Q: What is the target?

A: It is a DUF4926 domain-containing protein from an unclassified Caulobacter, possibly just one domain of it. The site lies mainly on beta strands and mixes aromatic and acidic side chains.

Q: The target sequence is: MLDELDVVALLVDRPDLGLSKGQTGTIVCVYGKREAFEVEFVDDDGFTYGLETFRPEELLKLHFTKAA

The starting antibody Fv is: VH: QVQLPESGPRLVKPSETLSLTCSVSGESISSGGYEWTWIRQHPGKGLEWIGNIDHSGSTDYSPSLKTRLTISIDTSKNQFYLRLNSATAADTAVYYCARAFATEYRGRSIPYGMGVWGQGTTVTVSS VL: DIVMTQSPLSLPVTPGEPASISCRSSQSSLQNRRALLVDWYLQKPGQSPQLLIYLIFIQASGVPDRFSGSGSGTYFTLKISRVEAEDVGVYYCMQGSHLPSTFGQGTKVEIK

The predicted pose of the binder on its target:
Amino acid sequence: MLDELDVVALLVDRPDLGLSKGQTGTIVCVYGKREAFEVEFVDDDGFTYGLETFRPEELLKLHFTKAA
Amino acid sequence: QVQLPESGPRLVKPSETLSLTCSVSGESISSGGYEWTWIRQHPGKGLEWIGNIDHSGSTDYSPSLKTRLTISIDTSKNQFYLRLNSATAADTAVYYCARAFATEYRGRSIPYGMGVWGQGTTVTVSS
Amino acid sequence: DIVMTQSPLSLPVTPGEPASISCRSSQSSLQNRRALLVDWYLQKPGQSPQLLIYLIFIQASGVPDRFSGSGSGTYFTLKISRVEAEDVGVYYCMQGSHLPSTFGQGTKVEIK
Repeated sequence: MLDELDVVALLVDRPDLGLSKGQTGTIVCVYGKREAFEVEFVDDDGFTYGLETFRPEELLKLHFTKAA
Repeated sequence: QVQLPESGPRLVKPSETLSLTCSVSGESISSGGYEWTWIRQHPGKGLEWIGNIDHSGSTDYSPSLKTRLTISIDTSKNQFYLRLNSATAADTAVYYCARAFATEYRGRSIPYGMGVWGQGTTVTVSS
Repeated sequence: DIVMTQSPLSLPVTPGEPASISCRSSQSSLQNRRALLVDWYLQKPGQSPQLLIYLIFIQASGVPDRFSGSGSGTYFTLKISRVEAEDVGVYYCMQGSHLPSTFGQGTKVEIK
């Protein structure tokens, strides 16, 4: 389940936005009953280069799991 | 079924106060989660947001109308109201009430997704 | 204030064909530090506006699947995959991200 502050990756290319599958960002807002998500994309220098709203099926929640 | 009939005088004299009521039926306005919104449409023109109020009485007003505008709510009557002081001919319009979802930004509640509208009431400001 | 500009302002259509209406904002999401949320409304002749699309791409309840929304940044689009005669009226976009909420000027869709 996607929530505010989750780190996500794009599951699809969005050439209309200049974004590609696999790019990562942070959910900064959740709209409706999780119907849409605002994602911020930040470059290595800390600049926001994308701030866009996505469908839940366009996003993959990233998890970090230690090796056993 | 949620309905939002507007009511009030259809003719208002210049300098007098334009007063309208939106009566909400089919749900309680005290439950929260919505912005109760006034919108108007001048003759032959597009839509203009006037302002909104939530169940707690918190309001936001269009900057062009703010000095003359009061929106209020009475949750016990399931109604919200529009008062526009010092009416002029430029206030002649169809007035709508609508129910919107709310999103919060910088401490203010912003309406979107107005899925339920009243039928509209025409108010003419004329001598 | 964010100005929403629609194109075209008049759209004659033939039933069965696709149609597209665009809406452009005067300010970007980066300038506003928030992505724009766009609604689409249809006002049929003599009726109140009705919500078609909210949150850029979500169909409102009861709205036919032929209506879809898309867009990002400053440019947003409503598409009708196959126009029907009952689709005539004036279409408005609205931004719901910043106060004051602002509507586009409207696109009149009519059968040619």

How do they meet?

A: Mostly through the light chain's CDR-L1, CDR-L2 and nearby framework, helped by heavy CDR-H3. Numbering is sequential along each chain, and residues without a heavy or light label are the target's. Every structure and outcome here reflects a model's prediction, not a laboratory measurement. Each round is compared with the template, the best design so far.

Q: What comes of light R34→H with light I58→F in round one?

A: Predicted affinity decreases sharply. In the template, light R34 in CDR-L1 hydrogen-bonds to target Y31, and light I58 in CDR-L2 rests against E35. The mutant cannot be placed reliably, so neither mutation can be singled out.

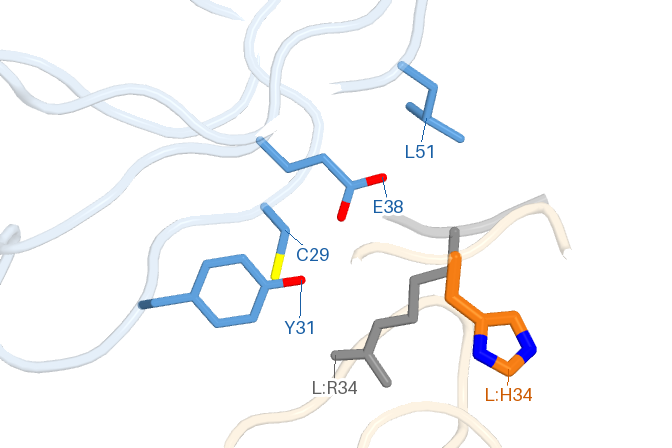
Light R34→H is shown with the old side chain gray, the new one orange, and target C29, Y31, E38 and L51 blue. The close-ups each come from a single predicted structure, whose polar contacts are dashed; the text follows the consensus of the predictions, so the two can differ.

Q: And heavy T103→W, in CDR-H3?

A: It underperforms in silico. The tryptophan keeps threonine's contact with target Y31 and reaches C29, while light R34 gains a salt bridge to E38. These added contacts do not explain the decline.

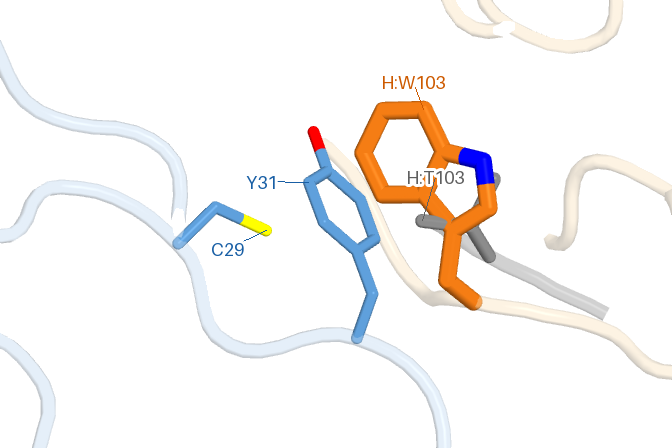
Heavy T103→W is shown with target C29 and Y31.

Q: What about light S29→K with light Y54→I?

A: The pair is predicted to be very damaging. Light S29 in CDR-L1 normally hydrogen-bonds to the backbone of target L51, and framework residue light Y54 to E35. Both hydroxyls disappear, which may matter, but no dependable pose shows what replaces them.

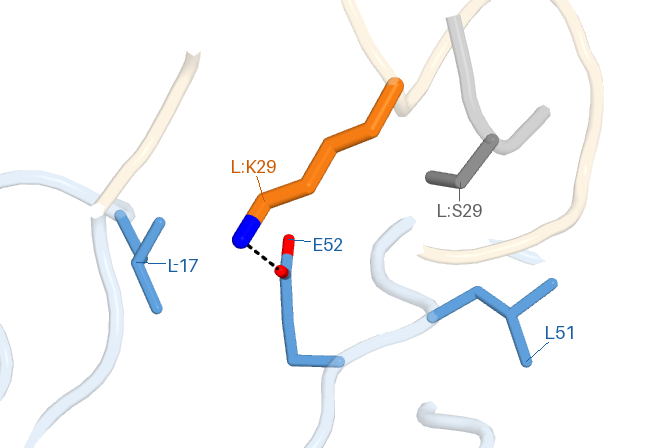
Light S29→K is shown with target L17, L51 and E52.

Q: How does light I58→V fare?

A: Predicted affinity increases, and the mutation enters the template. Valine lies against target E35 just as isoleucine does. The smaller branched side chain may fit more easily, though the contacts show no difference.

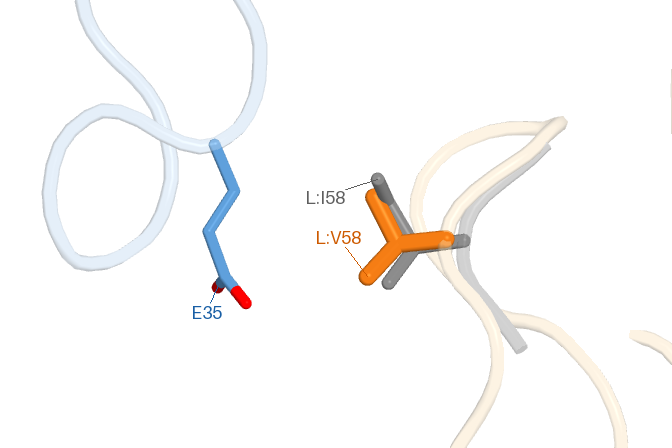
Light I58→V is shown with target E35.

Q: Next, light L55→M with light V58→E?

A: Together they are predicted to be very harmful. In the template, light L55 in CDR-L2 nestles against target Y31 and A36, and light V58 against E35. The new arrangement is uncertain. A glutamate beside E35 could be repelled, but the methionine may also contribute.

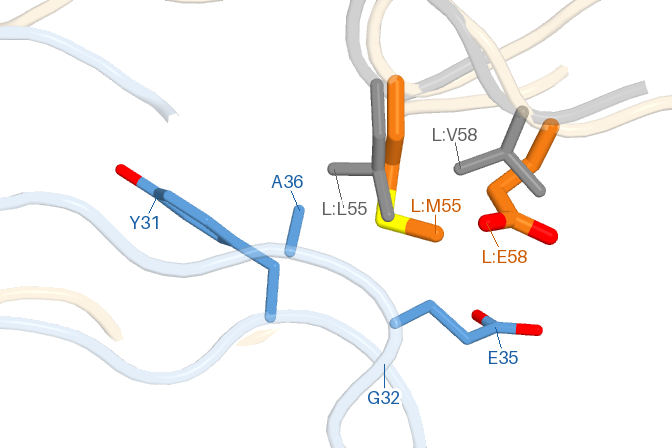
Light L55→M and light V58→E are shown with target Y31, G32, E35 and A36.

Q: And light L55→N with light F57→Y, both in CDR-L2?

A: This design underperforms badly in silico. The template's light F57 spreads across target A36, T53, F54 and R55. Both mutations add polarity where nonpolar side chains meet the target, a plausible cost, although there is no trustworthy pose to inspect.

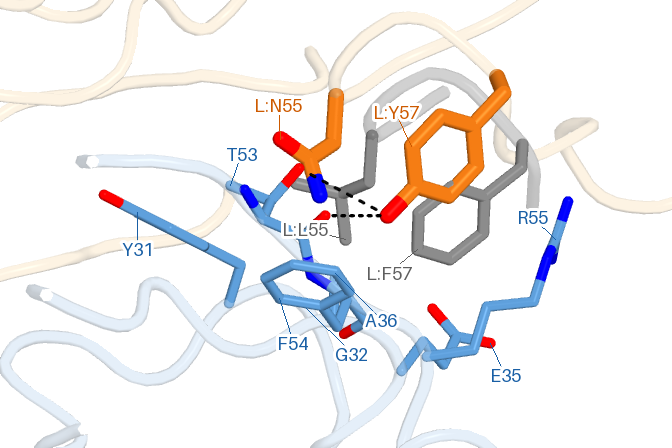
Light L55→N and light F57→Y are shown with target Y31, A36, T53, F54 and R55.

Q: What follows from light L37→V with light S101→G?

A: They are predicted to be helpful, and both carry forward. Light V37 in CDR-L1 keeps leucine's contact with target Y31 and adds T53, which light F57 gives up. Light position 101, in CDR-L3, has no lasting contact either way. Elsewhere, heavy T103 gains a hydrogen bond to the V30 backbone, and heavy Y105 settles against V28 and C29. The smaller residues may let the loops readjust, but the credit belongs to the pair.

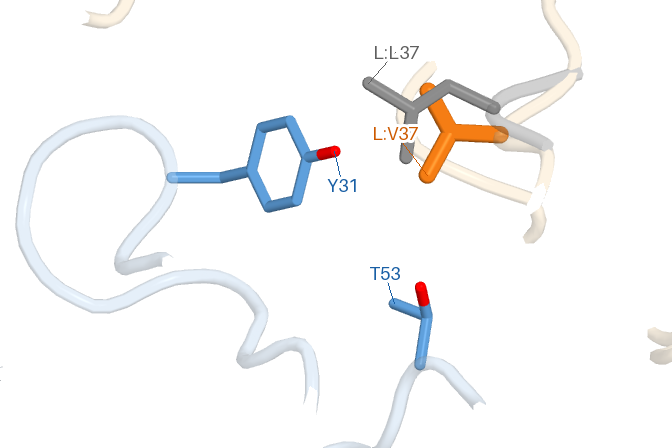
Light L37→V is shown with target Y31 and T53.

Q: What does light F57→Y do alone?

A: It is predicted to be harmful. Tyrosine hydrogen-bonds to the backbones of target E35, F54 and R55 and still leans on R55, but loses phenylalanine's packing against A36 and F54. The new bonds may not repay that loss and the cost of taking a hydroxyl out of water.

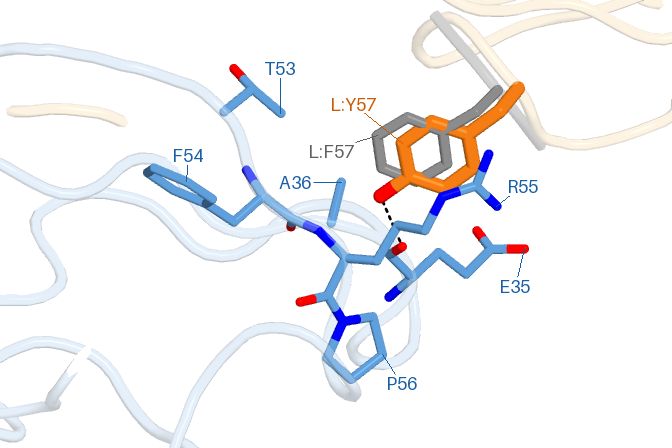
Light F57→Y is shown with target E35, A36, F54 and R55.

Q: How about light Y54→H with light F57→M?

A: Predicted affinity decreases steeply. Light H54 only grazes target E35, losing the hydrogen bond. Light M57 keeps F54 and R55, with a backbone hydrogen bond to the latter, but leaves A36. Light L30 gains L51, while light V37 loses Y31 and light I56 loses T53. Replacing both large rings seems to loosen neighboring contacts too.

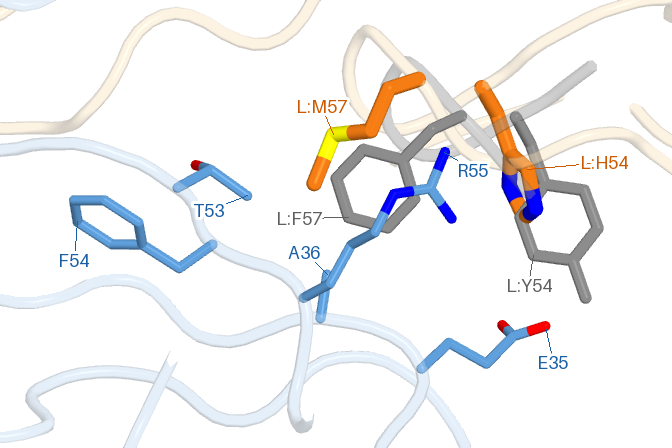
Light Y54→H and light F57→M are shown with target E35, A36, T53, F54 and R55.

Q: And heavy E104→P with light Y54→W?

A: The combination is predicted to be highly damaging. Light W54 touches target G32 and E35 but lacks tyrosine's hydrogen bond. Heavy position 104 loses its faint contact with C29, and the heavy T103 bond to V30 and heavy Y105 packing vanish, perhaps because proline reshapes CDR-H3. New contacts from heavy F101 to G32, and from light R33 to E40 and T48, apparently cannot compensate.

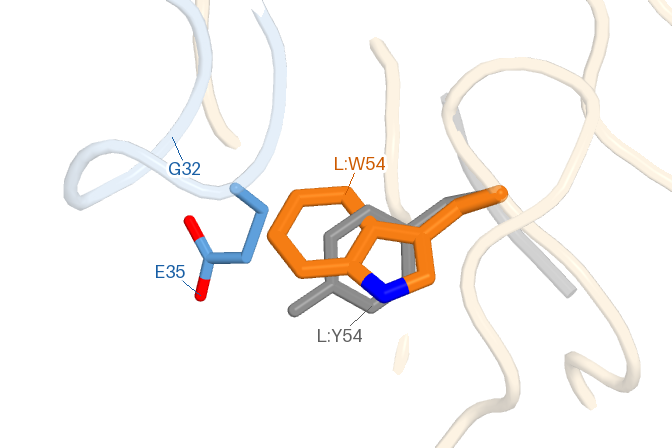
Light Y54→W is shown with target G32 and E35.

Q: What happens with light Y54→F and light I56→V?

A: They underperform by a wide margin in silico. Without the hydroxyl, light F54 has no hydrogen bond to target E35 and scarcely reaches it. The shortened light V56 in CDR-L2 loses T53. Either loss could matter, even though light F57 regains T53 and light R33 forms a salt bridge with E40.

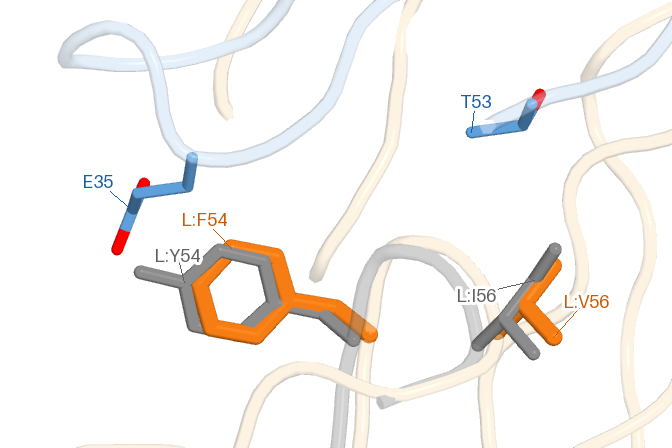
Light Y54→F and light I56→V are shown with target E35 and T53.

Q: What about light N32→L with light R34→K, in CDR-L1?

A: This pair is predicted to be advantageous and joins the template. Light K34 keeps the hydrogen bond to target Y31 and the salt bridge to E38 that arginine makes by this stage, and also lies snugly against E38. Lysine may fit that acidic spot better. Light position 32 makes no stable contact before or after, but could act indirectly.

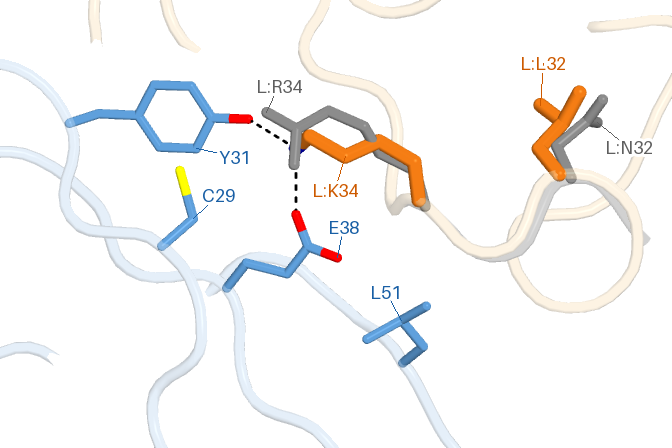
Light N32→L and light R34→K are shown with target C29, Y31, E38 and L51.

Q: And light L30→D with light L55→R?

A: Predicted affinity decreases greatly. Light L30 in CDR-L1 rests on target Y49 and G50, whereas the aspartate sits against D16, where like charges probably repel. Light R55 hydrogen-bonds to Y31 and T53 and forms a salt bridge with E38, but loses leucine's contact with A36. The antibody also docks differently, so these bonds are not simple additions to the old interface.

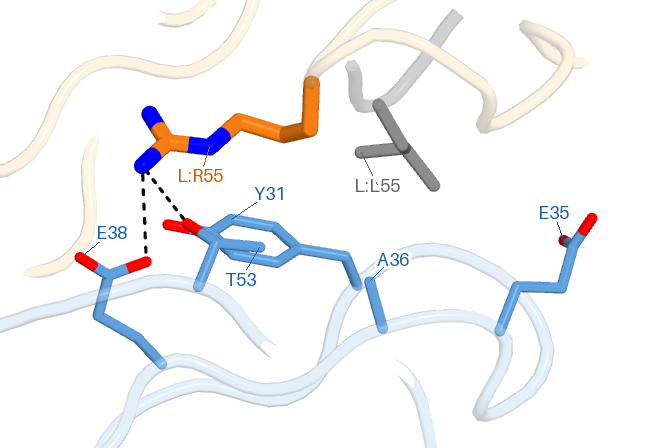
Light L55→R is shown with target Y31, E35, A36, E38 and T53.

Q: How does a round with light K34→R and light I56→L turn out?

A: It is predicted to be harmful. Arginine retains the bonds to target Y31 and E38 but lacks lysine's packing against E38. Light L56 still meets T53, while light S29 loses its packing against L51. This fits a preference for lysine, without isolating it.

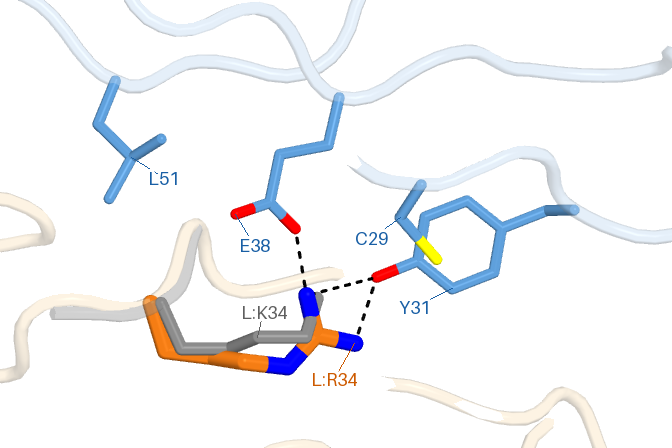
Light K34→R is shown with target C29, Y31, E38 and L51.

Q: And light L30→R with light F57→G?

A: The design underperforms severely in silico. Light R30 merely brushes target T48 and Y49, in place of leucine's hold on Y49 and G50. Light G57 has no side chain to cover A36 and F54, and hardly meets R55. Stripping two packing sites probably accounts for the drop.

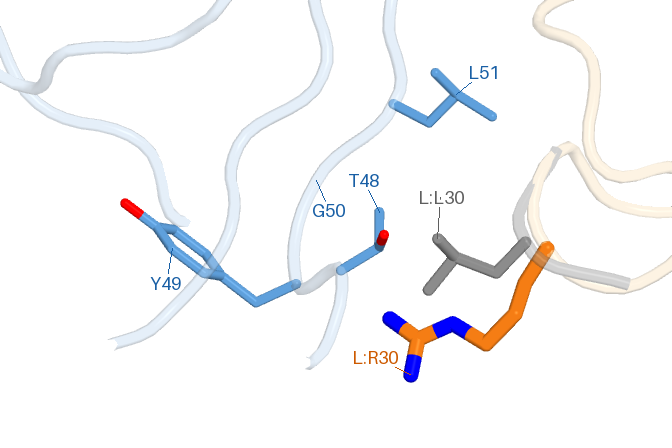
Light L30→R is shown with target T48, Y49, G50 and L51.

Q: Which design comes out best overall?

A: The template from round twelve, carrying light N32→L, R34→K, L37→V, I58→V and S101→G. It far outperforms the start in silico, and its interface is predicted with confidence.

Its sequence is: VH: QVQLPESGPRLVKPSETLSLTCSVSGESISSGGYEWTWIRQHPGKGLEWIGNIDHSGSTDYSPSLKTRLTISIDTSKNQFYLRLNSATAADTAVYYCARAFATEYRGRSIPYGMGVWGQGTTVTVSS VL: DIVMTQSPLSLPVTPGEPASISCRSSQSSLQLRKALVVDWYLQKPGQSPQLLIYLIFVQASGVPDRFSGSGSGTYFTLKISRVEAEDVGVYYCMQGSHLPGTFGQGTKVEIK

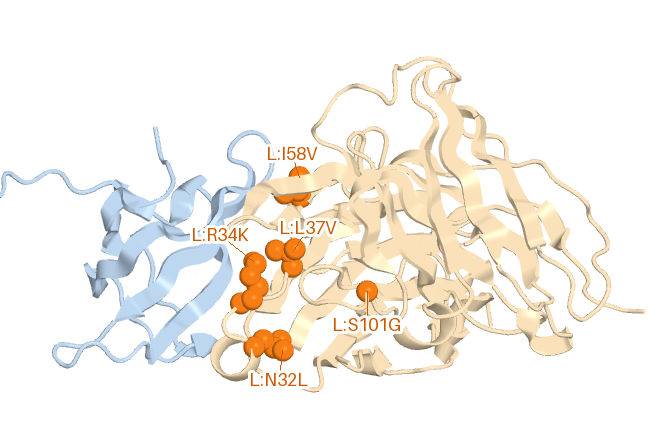
The final complex is shown with the target pale blue, the binder pale orange, and side chains that differ from the start as orange spheres.

Q: So what does this target want from a binder?

A: The predictions favor surrounding target Y31 with light V37, light L55, heavy T103 and heavy Y112, while positively charged light K34 links Y31 and E38. They favor tyrosine at light 54, hydrogen-bonding to E35, with a small nonpolar valine at light 58. Every replacement of light Y54 or L55 fares far worse, though always alongside another mutation.

Around that core, they favor hydrophobic side chains: light F57 across A36, F54 and R55, light I56 on T53, and light L30 on Y49 and G50. Hydrogen bonds to the target backbone come from light S29, heavy T103 and heavy Y112, while heavy Y105 covers V28 and C29.

The predictions argue against acidic residues near target E35 or D16, polar or charged replacements at the hydrophobic positions, and tryptophan at heavy 103. They also caution against trading established packing for extra hydrogen bonds.